# Mutations in an antibody Fv directed at PemK

The target is the growth inhibitor PemK: MTTDQFKEGHVVEYSYLWKWQAELDRTEGEKDRPACVAMMIKDSVRNLTHLVILPISGTPPKSDQIAIEIPLLELKRAGLTEAKRGWITVSEYNYDILERSWDFPINRPPLGRFSRPFLKQIQSAVLPTIRGKTGRVDRTM

The starting Fv, numbered sequentially along each chain, is: VH: QVQLVQSGAEVKKPGASVKVSCKAFGYTFTYYTIHWVRQAPGQGLEWVGWINPENGDTRYAQKFQGRVTMTRDTSISTAYMELSRLRSDDTAVYYCARSAEEGQPALGSWGQGTMVTVSS VL: DIQMTQSPSSVSASVGDRVTIACQASQYINNRLNWYQQRPGKAPQLLIYKASSLESGVPSRFSGSGSGTDFTLTINSLQPEDFATYYCQQVAGPRYTFGGGTKLEIK

Computed backbone of the complex, before any changes:
């Protein structure tokens, strides 16, 4: 599998590490969970692709989380056909590098892909989190 | 060609602070995380924390939280670790180390170590 | 924090022997485990990353295996330069931890 098979808005099974898990030294992401590749930033000088990865959950956000409820049609586009409700969290993210990731499923096809309008909504909502200092969980460290 | 050169040995009294430097050569300093690892005489390795030189973000081992500060100066490609309120059990060799490849959490390049001795 | 338990704490072996060193995590860490070699008076050196991937320049007599919580470093046909202390390190949690080390001594 090559790195050019993955695009923004793709939903993959990813060993996402929640910020609260990281703060408590939990590894409850030991099994993959659905996550969205919300941003892919190519660095042509280093030939690397930087990832902003957002978790998808079947349960509503906790009081310290900000999330978007995923429309049912978008759940189907994402390949989450058994889910009745879902939320994508935008108050935190995992940072990773596609070509170097220990967790990204580069050898498996994505589950599906959000529409461009919904992806744009997600990207706008997560931008403050990216610009802030406390929402990033770095998987390359 | 990648090389991490640390500051020289230090002798300190209990209650003092120490600041160890780690100067990077042979690569783009901001692309790779710098970790600090210590080893007391005759003992094993103990992770102290990391700093991301690009943005200054840090993560510290819980045992050092509140006593350690990691900083960097990107203009001279240098990382620092400062440990305060020193105790005799802080006597150790302190290593800086760089990730083996950009974006991977393995420590491929190590400094020579800095002996810090804490005694009254 | 995730604790790493190494066993044995020391082992005596002869040149040419096969040695195995075990490392156990207190929680599931998938494959996020590294192995390091440290010769006396030297800084550690990376041997194996991601549980089983050999670092560049490491001889093929070294191998790593395991996933989840149980991991093994194997050294086939020991050479004189392999007498050192070996450490595992987990990198799954937000705060990394090393095992206690295994000292490999000449018999």
């Amino acid at each position: 599998m090559t790195t050019d098979q993955f695009k923004e808005g793709h939903v993959v099974e990813y060993s996402y590490l929640w910020k609260w898990q990281a703060e408590l030294d939990r590894t409850e992401g030991e099994k993959d969970r659905p996550a969205c590749v919300a941003m892919m930033i190519k660095d042509s000088v280093r030939n690397l692709t930087h990832l902003v990865i957002l978790p998808i959950s079947g349960t509503p956000p906790k009081s310290d989380q900000i999330a978007i409820e995923i429309p049912l049609l978008e759940l189907k586009r994402a390949g989450l056909t058994e889910a009745k409700r879902g939320w994508i969290t935008v108050s935190e993210y995992n940072y990773d590098i596609l070509e170097r990731s220990w967790d990204f499923p580069i050898n498996r096809p994505p589950l599906g892909r959000f529409s461009r309008p919904f992806l744009k909504q997600i990207q706008s909502a997560v931008l403050p989190t990216i610009r802030g200092k406390t929402g990033r969980v770095d998987r390359t460290m | 060609q990648v090389q991490l050169v640390q500051s020289g040995a230090e002798v300190k009294k209990p209650g003092a602070s120490v600041k160890v430097s780690c100067k990077a050569f042979g690569y783009t300093f901001t692309y790779y995380t710098i970790h600090w690892v210590r080893q007391a005489p005759g003992q094993g390795l103990e992770w102290v924390g990391w700093i991301n030189p690009e943005n200054g973000d840090t993560r510290y081992a819980q045992k050092f939280q509140g006593r350690v500060t990691m900083t960097r100066d990107t203009s001279i490609s240098t990382a620092y670790m400062e440990l305060s309120r020193l105790r005799s059990d802080d006597t150790a060799v302190y290593y800086c180390a760089r990730s083996a490849e950009e974006g991977q959490p393995a420590l491929g390049s190590w400094g020579q170590g800095t002996m810090v001795t804490v005694s009254s | 924090d995730i604790q790493m338990t190494q066993s044995p704490s020391s082992v005596s072996a002869s040149v040419g022997d096969r040695v195995t060193i075990a490392c156990q995590a207190s929680q599931y860490i998938n494959n996020r485990l590294n192995w390091y070699q440290q010769r006396p008076g030297k800084a550690p050196q990376l041997l194996i990353y991601k549980a089983s991937s050999l670092e560049s320049g490491v001889p093929s007599r070294f191998s790593g295996s395991g996933s989840g919580t149980d991991f093994t470093l194997t050294i086939n046909s020991l050479q004189p330069e392999d007498f050192a202390t070996y450490y595992c390190q987990q990198v799954a949690g937000p705060r990394y931890t090393f095992g206690g080390g295994t000292k490999l001594e000449i018999k």

All structures and outcomes described here are computed predictions, and none has been tested experimentally.

## VL CDR3 and the surrounding loops

The first variant, VL Tyr96Leu, replaces an aromatic CDR3 residue whose contacts are unknown, since the starting Fv cannot be placed reliably on the target. The mutation is classified as reducing predicted affinity. The variant has no dependable pose either, so no contact explains the loss.

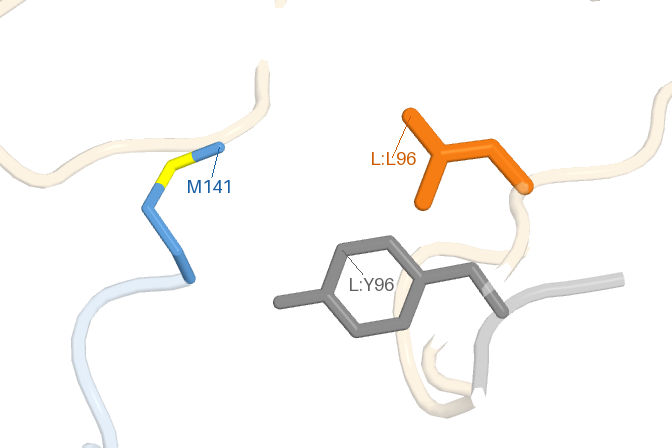
VL Tyr96Leu is shown near target Met141, with the old side chain in gray, the new one in orange and the target in blue. Here and below, any dashes link polar atoms that lie close in one sampled model; a bond that most other predictions lack is treated as absent in the text.

VH Gln104Phe/VL Arg32Gln adds a ring to VH CDR3 and removes a charge from VL CDR1, again at positions with no established partners. The modelled interface is plausibly less stable than that of the starting design. Its geometry remains uncertain, and the two effects cannot be separated.

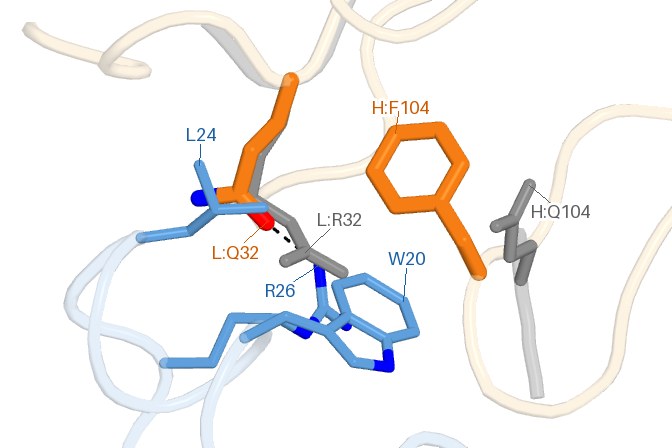
VH Gln104Phe/VL Arg32Gln is shown with target Trp20, Leu24 and Arg26, with the old binder superimposed on the new pose.

VH Tyr31Val/VL Arg95Glu shrinks a VH CDR1 side chain and reverses a charge in VL CDR3. In the prediction, this Fv appears to bind less tightly than the starting design. Neither is placed well enough to suggest why.

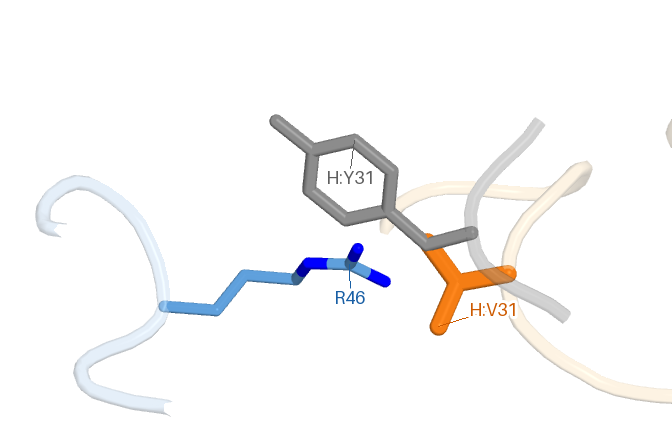
VH Tyr31Val is shown beside target Arg46.

VL Ala92Tyr exchanges a CDR3 methyl group with no known partner for a phenol ring. It is predicted to enhance affinity and becomes the best design so far. The Fv now adopts a defined pose, in which VL Tyr92 hydrogen-bonds to target Ser15 and rests against target Thr27. The larger side chain probably anchors the loop on a surface that alanine cannot reach.

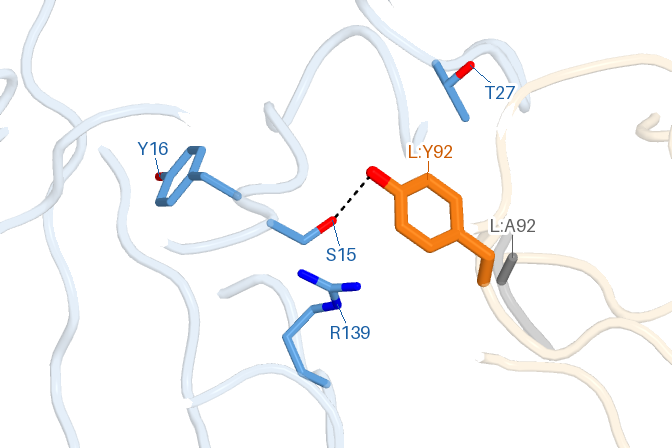
VL Ala92Tyr is shown among target Ser15, Tyr16, Thr27 and Arg139.

## VH CDR3 and the Fv arginines

With VL Tyr92 retained, VH Gln104Gly removes a side chain that hydrogen-bonds to the backbone of target Arg100 and lies against both that residue and target Trp102. The computed interface is plausibly less stable. The defined pose disappears, suggesting that the glutamine helps position CDR3, although glycine may also loosen the loop.

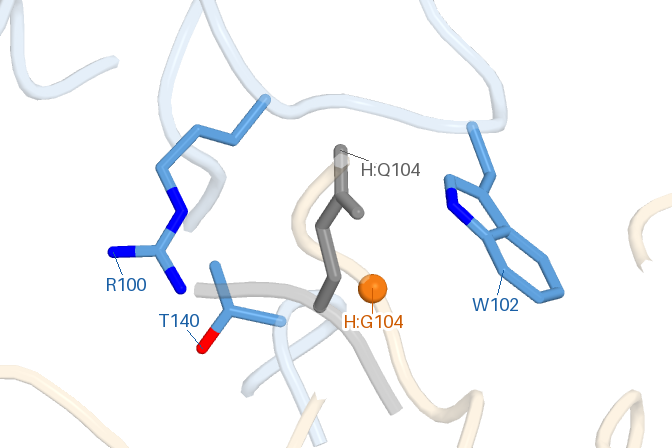
VH Gln104Gly is shown with target Arg100, Trp102 and Thr140.

VH Arg59Asn/VL Arg32Tyr replaces two arginines. VH Arg59 only grazes target Ala22. VL Arg32 contacts target Trp102, forms a salt bridge with target Asp103 and hydrogen-bonds to the backbone of target Arg139, despite their like charges. The variant is predicted to bind far less tightly than the best design so far, and it has no reliable pose. Loss of the VL Arg32 network is the likelier cause, but neither mutation is tested alone.

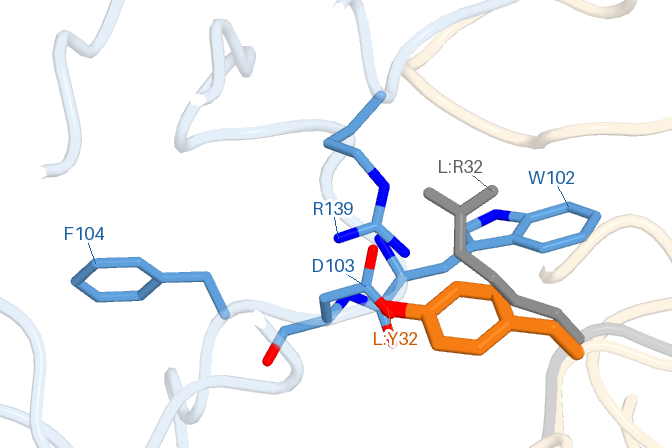
VL Arg32Tyr is overlaid on the earlier design's pose, near target Trp102, Asp103, Phe104 and Arg139.

VL Arg95Tyr alters a CDR3 residue that hydrogen-bonds to the backbone of target Ala22, in a helix. Its predicted classification is affinity-reducing. The tyrosine leans on target Glu23 instead. Elsewhere, the salt bridge from VH Glu101 to target Arg100 is lost, as are the hydrogen bonds from VL Gln27 to target Thr27 and from VL Tyr92 to target Ser15. These scattered losses suggest a shift in how the whole Fv sits.

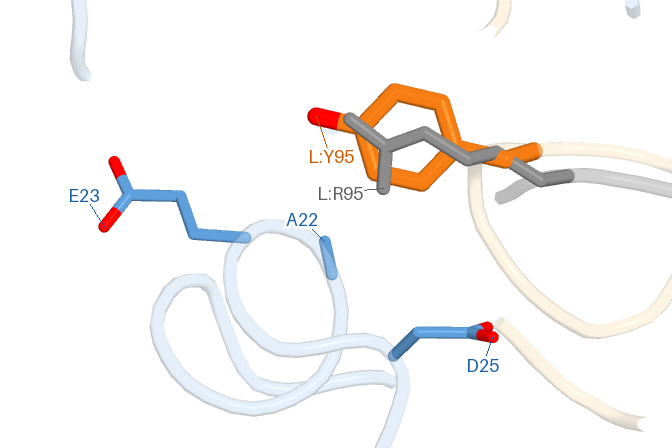
VL Arg95Tyr is shown beside target Ala22, Glu23 and Asp25.

VH Gly103Tyr places a ring in CDR3 where glycine makes only glancing contact with target Ile97, Arg100 and Thr140. The modelled interface is plausibly much more stable, and the mutation is carried forward with VL Tyr92. The tyrosine packs against those same residues and target Leu48, apparently covering a hydrophobic patch on the target's strands. That gain seems to outweigh the lost salt bridge from VH Glu54 to target Arg46 and the lost contact of VH Glu102 with target Leu48. Meanwhile, VL Gln27 moves its hydrogen bond from target Thr27 to the backbone of target Asp25.

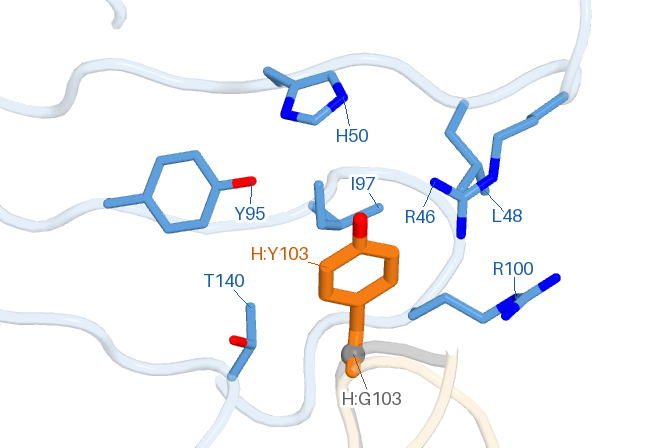
VH Gly103Tyr is shown with target residues including Leu48, Ile97, Arg100 and Thr140.

## Around target Trp102, Ser15 and Asp25

VH Thr28Lys/Pro105His changes a CDR1 threonine with no persistent target contact and a CDR3 proline that sits against target Trp102 and Met141. The Fv is computed to bind far less tightly than the best design so far, and its placement becomes uncertain. Histidine may fit poorly in the proline's space or fail to hold the loop's shape, though the lysine could also contribute.

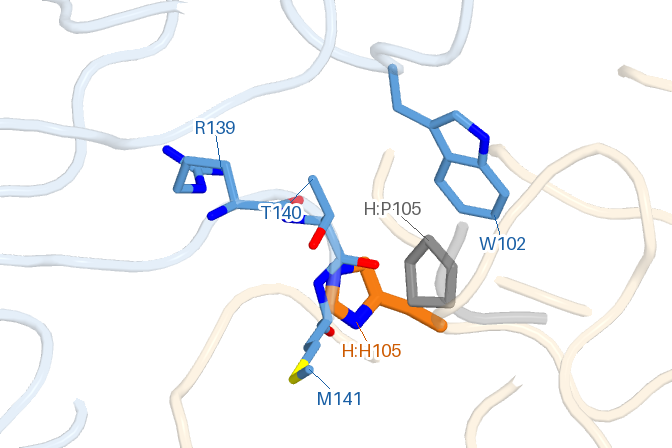
VH Pro105His is overlaid on the earlier design's pose, with target Trp102, Arg139, Thr140 and Met141.

VL Asn30Gln adds one methylene to a CDR1 side chain that hydrogen-bonds to target Ser15. It is classified as strongly reducing predicted affinity. The glutamine keeps that bond, VL Gln27 switches from the target Asp25 backbone back to target Thr27, and VL Arg32 gains a hydrogen bond to the target Met141 backbone. These contacts do not account for so large a loss.

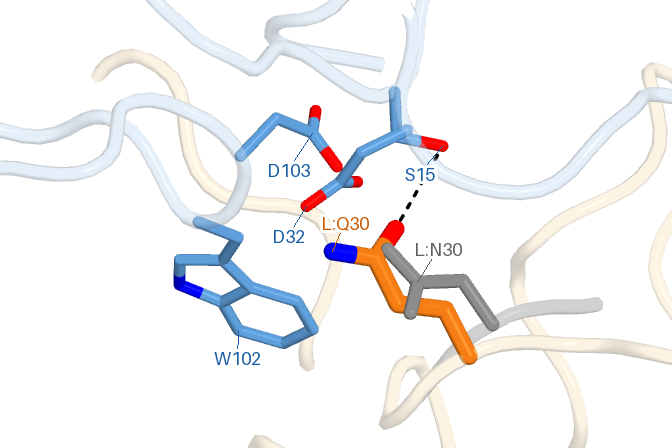
VL Asn30Gln is shown with target Ser15, Asp32, Trp102 and Asp103.

VL Arg95Leu replaces an arginine that, in the best design so far, forms a salt bridge with target Asp25. The predicted interface is plausibly less stable. Leucine still touches the aspartate but cannot pair with its charge. Together with the tyrosine result, this suggests that the position prefers a long, positively charged hydrogen-bond donor facing this acidic stretch.

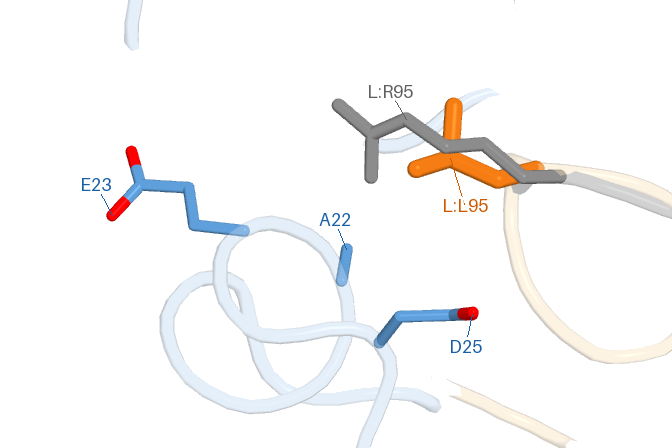
VL Arg95Leu is shown beside target Ala22, Glu23 and Asp25.

VH Pro105His/VL Arg95Leu removes both the proline next to target Trp102 and Met141 and the arginine paired with target Asp25. In the model, the Fv appears to bind far less tightly, and no dependable pose remains. The loss exceeds that of VL Arg95Leu alone, which points to the histidine as an additional liability.

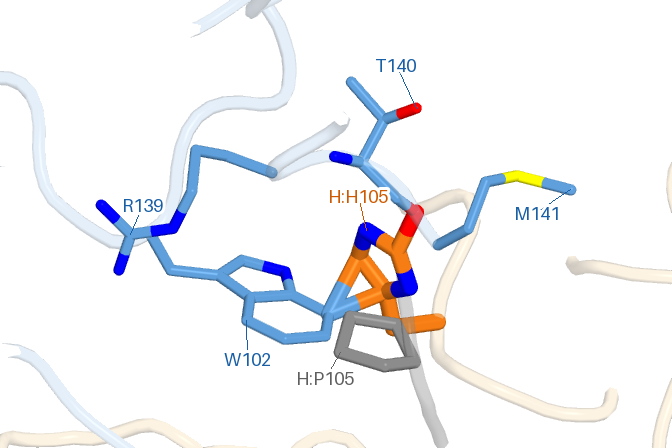
VH Pro105His is shown with target Trp102, Arg139, Thr140 and Met141.

## The two CDR3 loops

VL Pro94Thr changes a residue that rests on target Ala22 and Asp25. It is predicted to be about affinity-neutral and is not retained. Threonine keeps the contact with target Ala22 and hydrogen-bonds to its backbone, while VH Arg59 and VL Arg95 gain bonds to the backbones of target Ala22 and Glu23, respectively. These gains may only offset the loss of proline's rigidity and its contact with target Asp25.

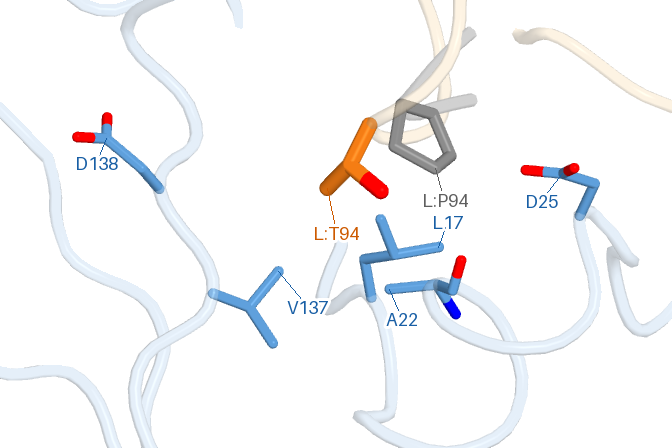
VL Pro94Thr is shown with target Leu17, Ala22, Asp25, Val137 and Asp138.

VH Ala106Ile enlarges a small side chain that touches target Trp102. The computed interface is plausibly much less stable. Isoleucine still meets the tryptophan and VH Tyr103 gains a hydrogen bond to target Arg46, but the VL Tyr28 backbone loses its bond to target Thr27. The branched side chain may crowd the tryptophan and disturb the fit elsewhere.

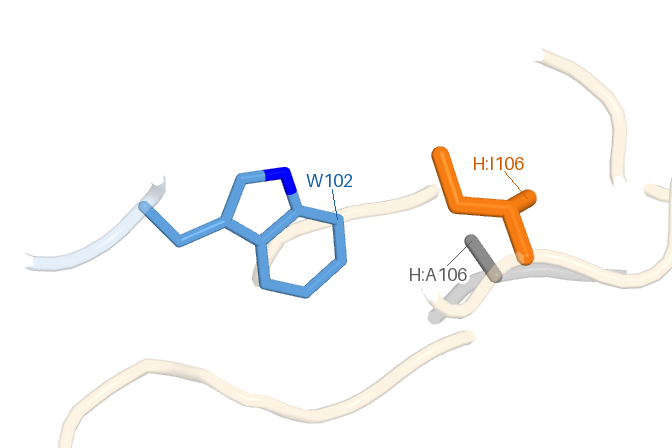
VH Ala106Ile is shown beside target Trp102.

VH Tyr103Phe/VL Gly93Leu removes the hydroxyl from the ring lying on target Leu48, Ile97, Arg100 and Thr140, and adds a side chain where glycine only brushes target Asp25. The Fv is predicted to bind more tightly, and both mutations are kept. Phenylalanine preserves the ring's contacts, while VL Leu93 packs against target Leu17, Asp25, Arg26 and Thr27. The added packing is a reasonable explanation, but neither mutation's contribution is isolated.

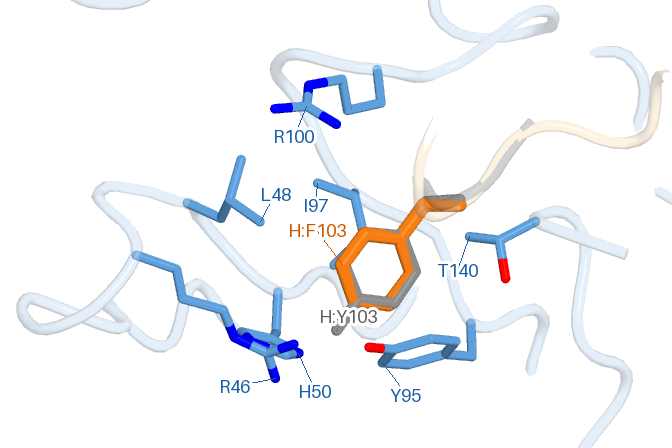
VH Tyr103Phe is shown with target residues including Leu48, Ile97, Arg100 and Thr140.

## The complete interface

The best design overall carries VH Gly103Phe/VL Ala92Tyr/VL Gly93Leu. It has a confidently modelled interface and is predicted to bind far better than the starting Fv.

Its sequence is: VH: QVQLVQSGAEVKKPGASVKVSCKAFGYTFTYYTIHWVRQAPGQGLEWVGWINPENGDTRYAQKFQGRVTMTRDTSISTAYMELSRLRSDDTAVYYCARSAEEFQPALGSWGQGTMVTVSS VL: DIQMTQSPSSVSASVGDRVTIACQASQYINNRLNWYQQRPGKAPQLLIYKASSLESGVPSRFSGSGSGTDFTLTINSLQPEDFATYYCQQVYLPRYTFGGGTKLEIK

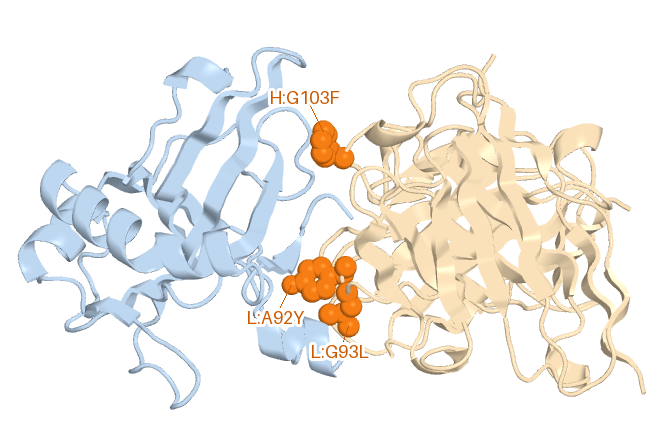
The final complex is shown with the target in pale blue, the Fv in pale orange and the side chains that differ from the start as orange spheres.

In VH CDR3, the predictions favor an aromatic ring at position 103 to cover target Leu48 and Ile97, with no apparent need for a hydroxyl. They also favor keeping the hydrogen-bonding VH Gln104, the rigid VH Pro105 and the small VH Ala106. These residues surround target Trp102 together with VL Arg32, Tyr49, Lys50 and Val91, while VH Thr33, VH Trp50 and VL Tyr96 meet target Met141.

In VL CDR3, the predictions favor bulky side chains against target Leu17 and Thr27, supplied here by VL Tyr92 and Leu93. Arginines at VL 32 and VL 95 complement target Asp103 and Asp25, respectively, and VL 94 accepts either proline or threonine. The changes to avoid, on these predictions, are adding bulk at VH 105 or 106, lengthening VL Asn30, stripping the side chain from VH Gln104, trading VL Tyr96 for leucine, and removing the positive charge at VL 95 or, less certainly, at VL 32.